# A minibinder against the terminase small subunit

The target was a terminase small subunit, or possibly one domain of it, a protein that helps viruses package their DNA. Its binding site was mostly helical, with both hydrophobic and polar side chains.

Target sequence: MGNCEKNDWTKTKQYRNLKRFMIQDLENAGLNREPYLDMVGQYMAFWVQLQMLNQDINERGICVEYQNGNNQMGVTDNKSVAAAVRVNARMESILASLGYKARALKSGASAASGEDDEL

Starting binder, 73 residues: SAEELVAMLQKQIDSLGEMAGADAVRPLYEALAASGGEASALFKVVQGITDAQARFFERRVRRRSHRRRRRRR

Predicted structure:
Amino acid sequence: MGNCEKNDWTKTKQYRNLKRFMIQDLENAGLNREPYLDMVGQYMAFWVQLQMLNQDINERGICVEYQNGNNQMGVTDNKSVAAAVRVNARMESILASLGYKARALKSGASAASGEDDEL
Amino acid sequence: SAEELVAMLQKQIDSLGEMAGADAVRPLYEALAASGGEASALFKVVQGITDAQARFFERRVRRRSHRRRRRRR
Repeated sequence: MGNCEKNDWTKTKQYRNLKRFMIQDLENAGLNREPYLDMVGQYMAFWVQLQMLNQDINERGICVEYQNGNNQMGVTDNKSVAAAVRVNARMESILASLGYKARALKSGASAASGEDDEL
Repeated sequence: SAEELVAMLQKQIDSLGEMAGADAVRPLYEALAASGGEASALFKVVQGITDAQARFFERRVRRRSHRRRRRRR
């Protein structure tokens, strides 16, 4: 049936632990609320995307022989690598917004009390 | 282009090193330099960055909640 493996990375131990650790870190900083929780969700979605890209590359090299004769060795790998690099860049941007690079989100550089009213 | 991907990964590793420390990223710089721009090697660098991020979060949570609390009582 589905011989290679499961595609539901959200049920893995790695997924649950990473998400839990990030949420715990937000709680420790007093930021376990929106929009910060939504940012963790986005990070985890990109993390899943990265795992699926990894699985796809491995399956093409091991499980399936689409093109005998090796006339496009670099093409498929380049597209998957470019996608992985872009996903990783988005994940890093989220980490910066959560204050892991000393961004203003963590310090509340904008007057947080005034911002709630001024939307 | 492979040159663009290498440059992007360089910036990502720089950023990770600022967050997690130079020792955490030294193997990643070495892997990137050894890649020669080859797609499979570059992909392994991406995996290494993501793994290092995950370890950073795990250590951060464990260190803060576990050892410091037990010492202070």

The binder met the site with helices 1 and 3. All structures and binding outcomes here were computed, and none was confirmed by measurement. Each candidate carried changes to the binder and was compared with the parent, the best design up to that point.

## The middle and end of helix 3

The first candidate changed Gln47, which grazed target Asn54, to Asn. Against the target, this made for a worse predicted binder. No reliable pose emerged, and so faint an original contact did little to explain the loss.

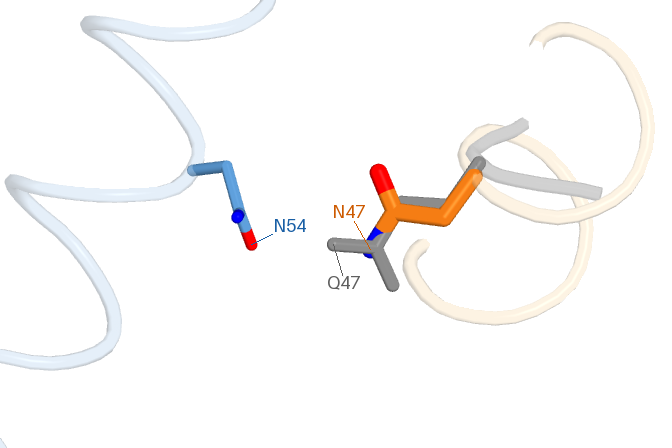
Gln47 to Asn near target Asn54, overlaid on the parent's pose, with the old side chain gray, the new one orange and target residues blue. These views use one predicted model apiece and draw its polar contacts as dashes; the text goes by what most predictions agree on, which may be fewer bonds.

Arg64, at the edge of target Asn28, was changed to His. The variant brought no predicted gain or loss, and the parent stayed. The pose shifted, and His64 hydrogen-bonded to and rested against that asparagine, evidently without net benefit.

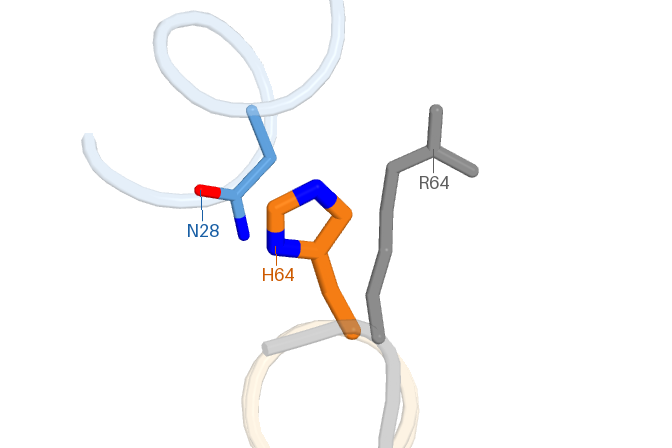
Arg64 to His beside target Asn28, with the parent overlaid on the new pose.

## Helix 1 and the later turns of helix 3

The next candidate combined Gln12 to Tyr, Phe57 to Glu and Glu58 to Val. Gln12 had hydrogen-bonded to target Asn88, Phe57 had nestled among target Leu18, Met22, Leu95 and Tyr100, and Glu58 had touched target Phe21. Predicted binding was severely impaired, with no dependable pose. Putting a charge into a hydrophobic patch was a plausible cause, though it was not isolated.

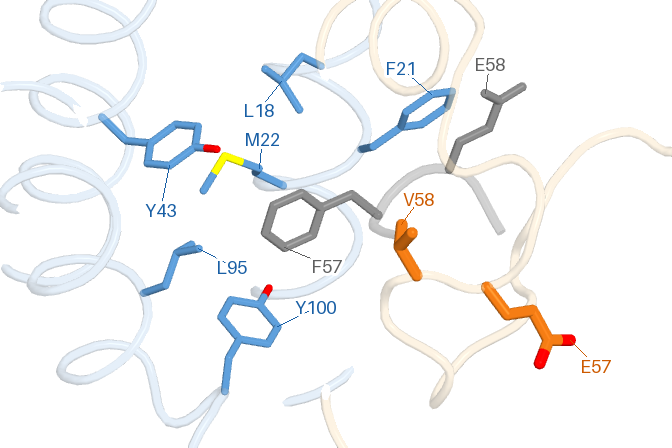
Phe57 to Glu and Glu58 to Val, overlaid on the parent's pose near target Leu18, Phe21, Met22, Leu95 and Tyr100.

Ile49 to Arg came with Glu58 to Arg. The old residues had brushed target Asn88 and leaned on target Phe21, respectively. Adding the pair was expected to make binding much weaker. The complex could not be modelled confidently; extra positive charge on an already arginine-rich helix may have contributed.

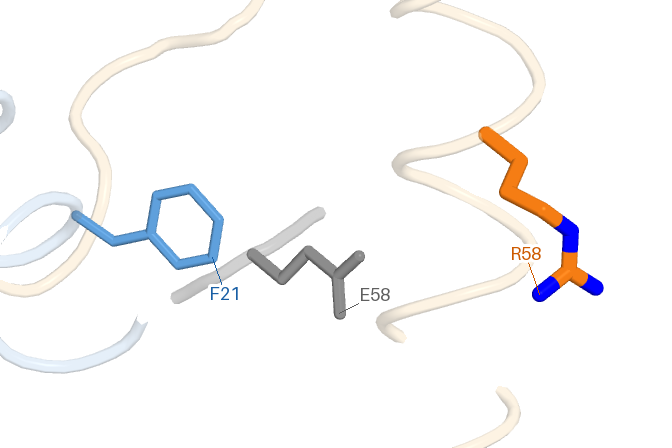
Glu58 to Arg beside target Phe21, overlaid on the parent's pose.

Another candidate changed Gln12 to Asn, Met19 to Asn and Gln47 to Arg. Gln12 had bonded to target Asn88, Met19 had covered target Leu95 and Tyr100, and Gln47 had skimmed target Asn54. The computed verdict was a large impairment, without a trustworthy pose. Shorter reach at 12 or lost hydrophobic cover at 19 could have been responsible, as could the arginine.

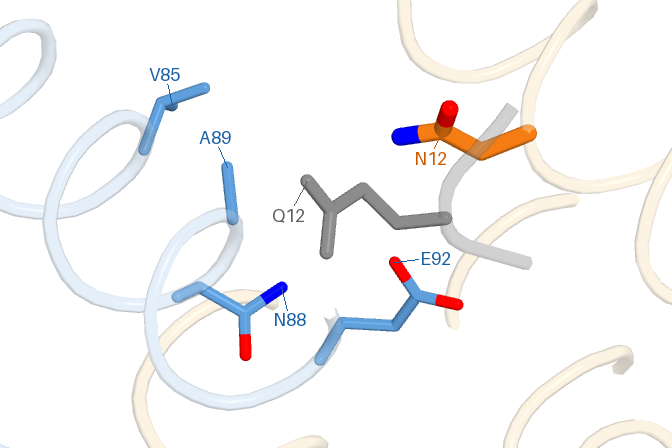
Gln12 to Asn, overlaid on the parent's pose near target Val85, Asn88, Ala89 and Glu92.

Leu9 to Met was paired with Ser15 to Tyr. Leu9 had rested on target Val85, and Ser15 had hydrogen-bonded to target Glu92 and Lys101. The pair left predicted binding essentially unchanged and was not kept. In a shifted pose, Tyr15 lay against target Glu92, Leu95 and Lys101 and bonded to the backbone of target Ala96, while binder Leu5 reached target Ile57. Met9 had no stable partner, so gains and losses may have cancelled.

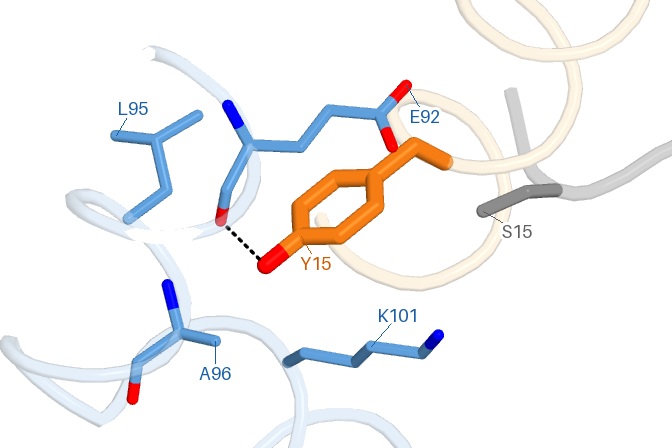
Ser15 to Tyr among target Glu92, Leu95, Ala96 and Lys101.

Arg60, which formed a salt bridge with target Asp25 and touched target Tyr100, was changed to His. This variant was dropped as a weaker predicted binder. Its pose was uncertain, but histidine, shorter and mostly neutral, would be a poor substitute in that salt bridge.

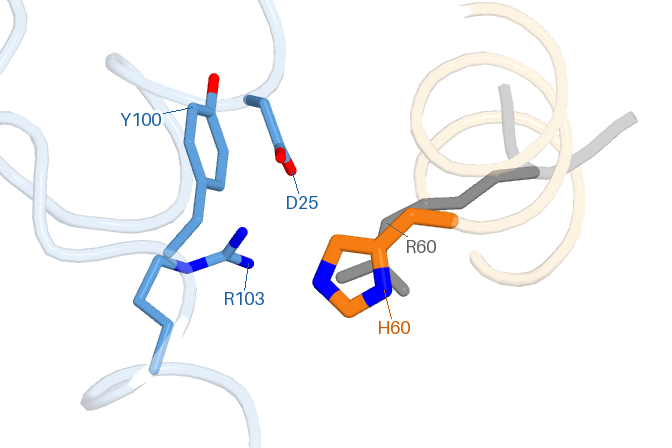
Arg60 to His near target Asp25, Tyr100 and Arg103.

Leu9 to Trp and Val61 to Tyr replaced residues that sat on target Val85 and on target Phe21 and Gln24, respectively. Modelled binding was impaired. The pose moved: Trp9 met target Leu50, and Tyr61 kept only target Gln24. Binder Ser15 lost its bond to target Glu92, although binder Thr50 gained one to target Trp47. The large rings may have been too bulky for the original fit.

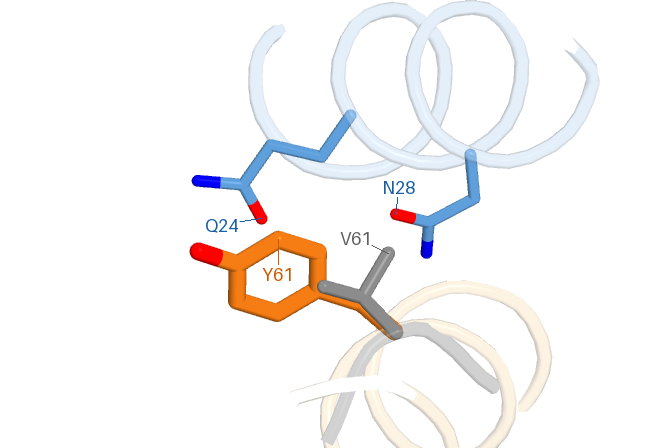
Val61 to Tyr near target Gln24 and Asn28, with the parent overlaid on the new pose.

## The center of helix 3 and its surroundings

Gln53, which hydrogen-bonded to target Tyr43 and touched target Leu95, was changed to Arg. This was expected to make binding tighter, and the candidate became the parent. Arg53 bonded to target Asn88 instead, and binder Val46 also settled against that residue, while binder Arg60 left target Tyr100. Arginine's reach and positive charge probably suited a spot near target Asn88 and the acidic Glu92.

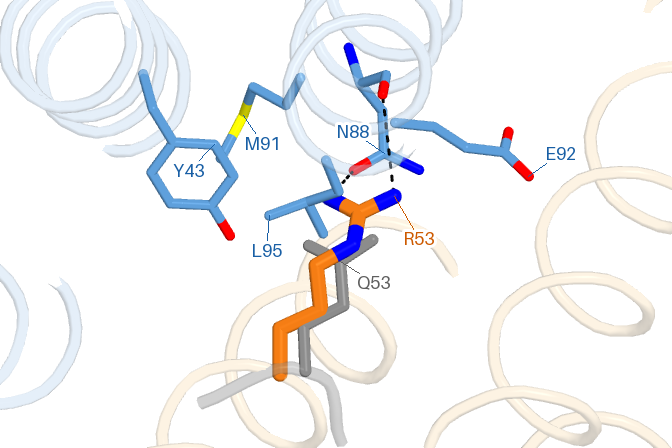
Gln53 to Arg among target Tyr43, Asn88, Met91, Glu92 and Leu95.

Thr50 to Val was then combined with Arg64 to His. Thr50 had lain on target Leu50, and Arg64 had just reached target Asn28. The prediction was an improvement, and both changes were carried forward. Val50 contacted target Met91, and His64 again bonded to target Asn28. Replacing a hydroxyl with a methyl group suited these nonpolar surroundings. His64 alone had been neutral, which pointed toward the valine, but that was in an earlier parent.

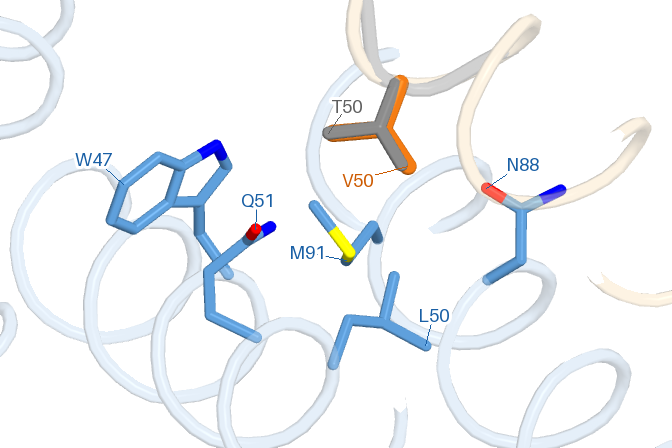
Thr50 to Val among target Trp47, Leu50, Gln51, Asn88 and Met91.

Phe43, which spread across target Leu53, Asn54, Ile57, Val81 and Ala84, was changed to Leu. This made for about the same predicted binding, so the parent stood. Leu43 touched only target Asn54, but binder Gln47 gained a hydrogen bond to that residue and binder Val61 reached target Asp25, perhaps offsetting the lost ring.

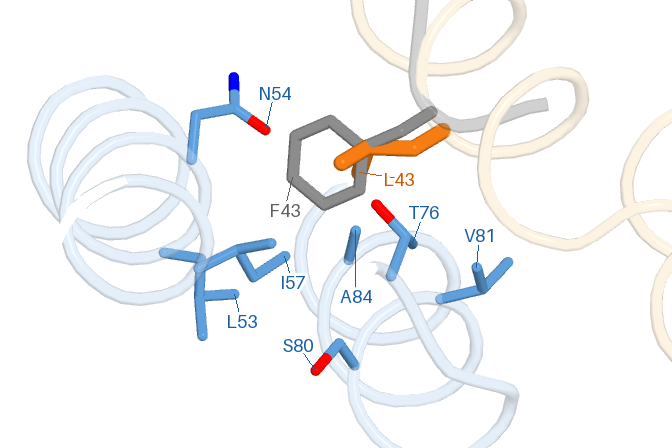
Phe43 to Leu near target Leu53, Asn54, Ile57, Val81 and Ala84.

The following candidate joined Ser15 to Lys, Phe43 to Leu and Gln47 to Asn. Ser15 had bonded to target Glu92, Phe43 had covered the patch around target Ile57, and Gln47 had grazed target Gln51 and Asn54. The variant was predicted to bind better and became the parent. Lys15 lay against target Glu92, Leu43 met target Ile57, Asn47 hydrogen-bonded to target Asn54, and binder Val46 gained target Val85.

Asn47 alone had hurt the starting design, and Leu43 alone had been neutral. The smaller residues may have fitted better together, or lysine may have complemented the target's glutamate; the candidates did not separate these explanations.

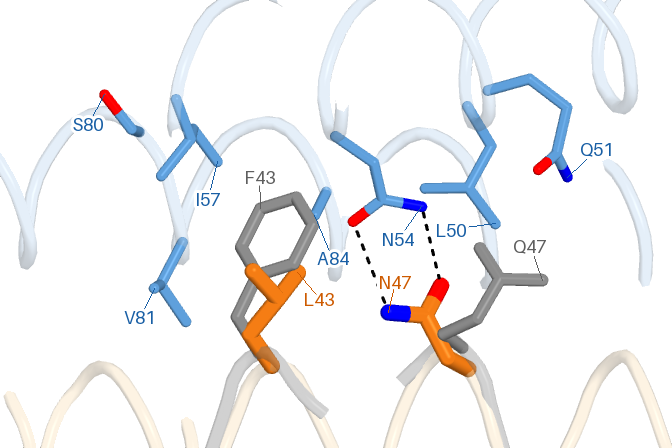
Phe43 to Leu and Gln47 to Asn near target Leu50, Gln51, Asn54, Ile57 and Val81.

## Across both contact helices

Arg53 to Tyr, Glu58 to Arg and Arg70 to Ala came together. Arg53 had bonded to target Asn88 and lain along target Glu92 and Leu95, Glu58 had touched target Phe21, and Arg70 had no regular partner. Predicted binding was greatly impaired. In a shifted pose, Tyr53 kept the packing but lacked the hydrogen bond, Arg58 still met target Phe21, and Ala70 remained free. Binder Phe56 lost target Tyr100. The missing bond or the charge reversal at 58 may have mattered.

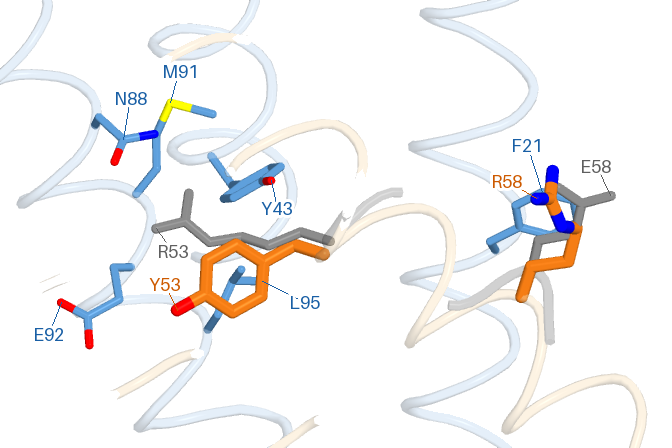
Arg53 to Tyr and Glu58 to Arg near target Phe21, Asn88, Glu92 and Leu95.

Met19 to Asp was paired with Arg63 to Met. Met19 had covered target Leu95 and Tyr100, whereas Arg63 had made no lasting contact. The pair was expected to make binding far weaker. Asp19 only brushed target Leu105 and Lys106, and Met63 stayed unengaged. Binder Lys15 gained a salt bridge to target Glu92, but the lost hydrophobic packing probably outweighed it.

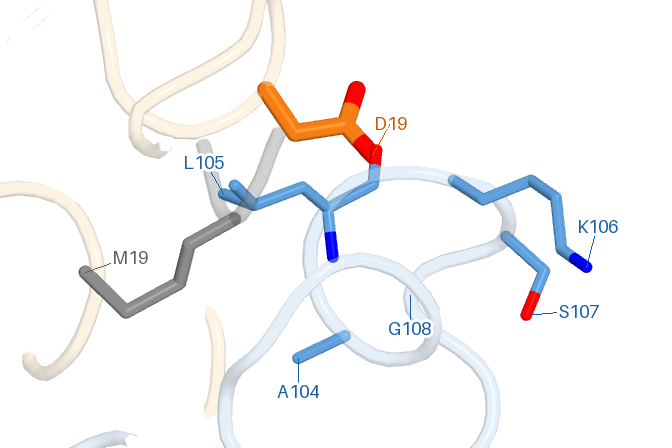
Met19 to Asp near target residues Ala104 to Gly108, with the parent overlaid on the new pose.

Gln12 to Leu, Arg53 to His and Glu58 to Thr formed another candidate. Gln12 and Arg53 had both hydrogen-bonded to target Asn88, Gln12 also to the backbone of target Val85, and Glu58 had rested on target Phe21. The forecast was a severe impairment, and no convincing pose was found. Leucine's side chain cannot hydrogen-bond and histidine lacks arginine's reach, so the bonds to target Asn88 were likely casualties.

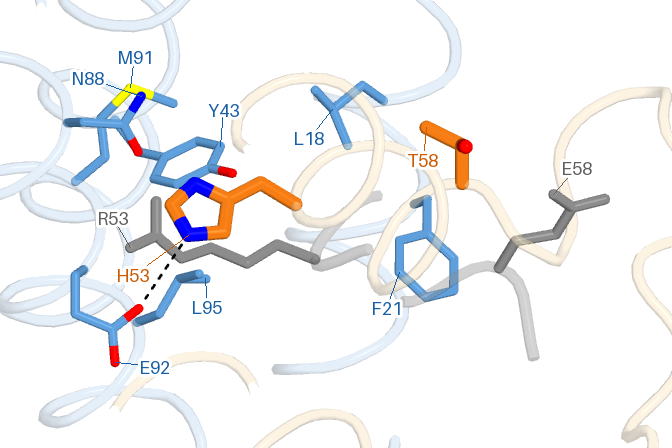
Arg53 to His and Glu58 to Thr, overlaid on the parent's pose near target Phe21, Asn88, Glu92 and Leu95.

Leu43, on target Ile57, was changed to Val, while Asn47, bonded to target Asn54, was changed to Gln. Together they made for a worse predicted binder. Val43 touched target Ile57 and Val81, and Gln47 bonded to target Gln51 and Asn54, so the contacts did not explain the decline. Valine's weaker preference for helices was one possibility.

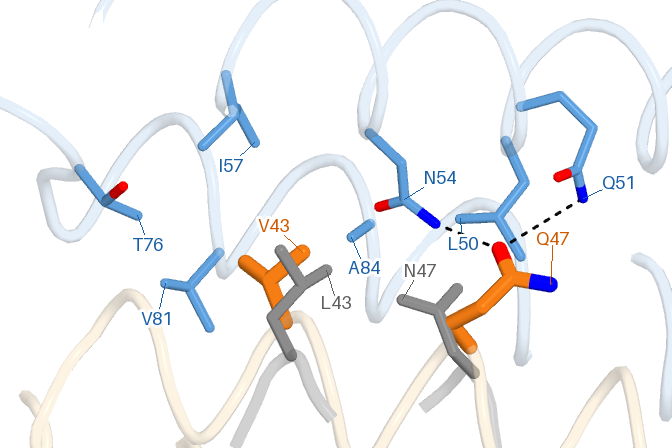
Leu43 to Val and Asn47 to Gln near target Gln51, Asn54, Ile57 and Val81.

## The whole interface

The best design carried Ser15 to Lys, Phe43 to Leu, Gln47 to Asn, Thr50 to Val, Gln53 to Arg and Arg64 to His. It was predicted to bind far better than the starting binder, with a confidently modelled interface.

Final binder: SAEELVAMLQKQIDKLGEMAGADAVRPLYEALAASGGEASALLKVVNGIVDARARFFERRVRRHSHRRRRRRR

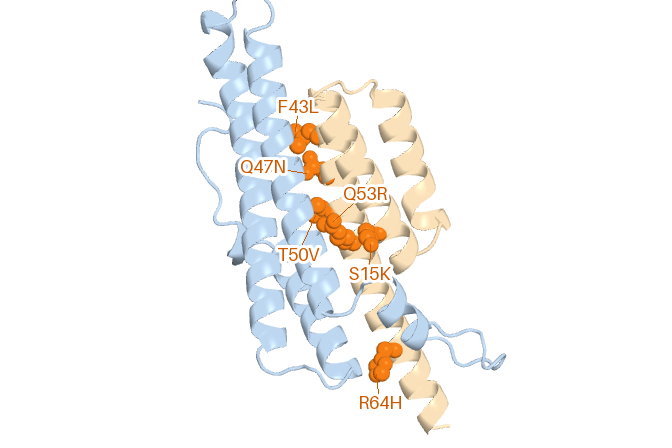
The final complex, with the target pale blue, the binder pale orange and side chains that differ from the start as orange spheres.

The predictions favored a hydrophobic binder face: Leu5, Met8 and Leu9 on target Val85; Leu43 on target Ile57; Val46 and Val50 around target Leu50; and Met19 and Phe57 over target Leu95 and Tyr100. They also favored well-placed polar partners: Gln12 and Arg53 for target Asn88, and Arg60 for target Asp25. Asn47 facing target Asn54, Lys15 facing target Glu92 and His64 facing target Asn28 gained only in combination with other changes.

The predictions argued against polar or charged residues at binder positions 19 and 57, bulky rings at 9 and 61 together, and giving up the hydrogen bonds to target Asn88, although these lessons came from grouped changes. Losing the salt bridge to target Asp25 was also disfavored. Every candidate that replaced binder Glu58, beside target Phe21, fared far worse, which supported keeping it even though it was never changed alone.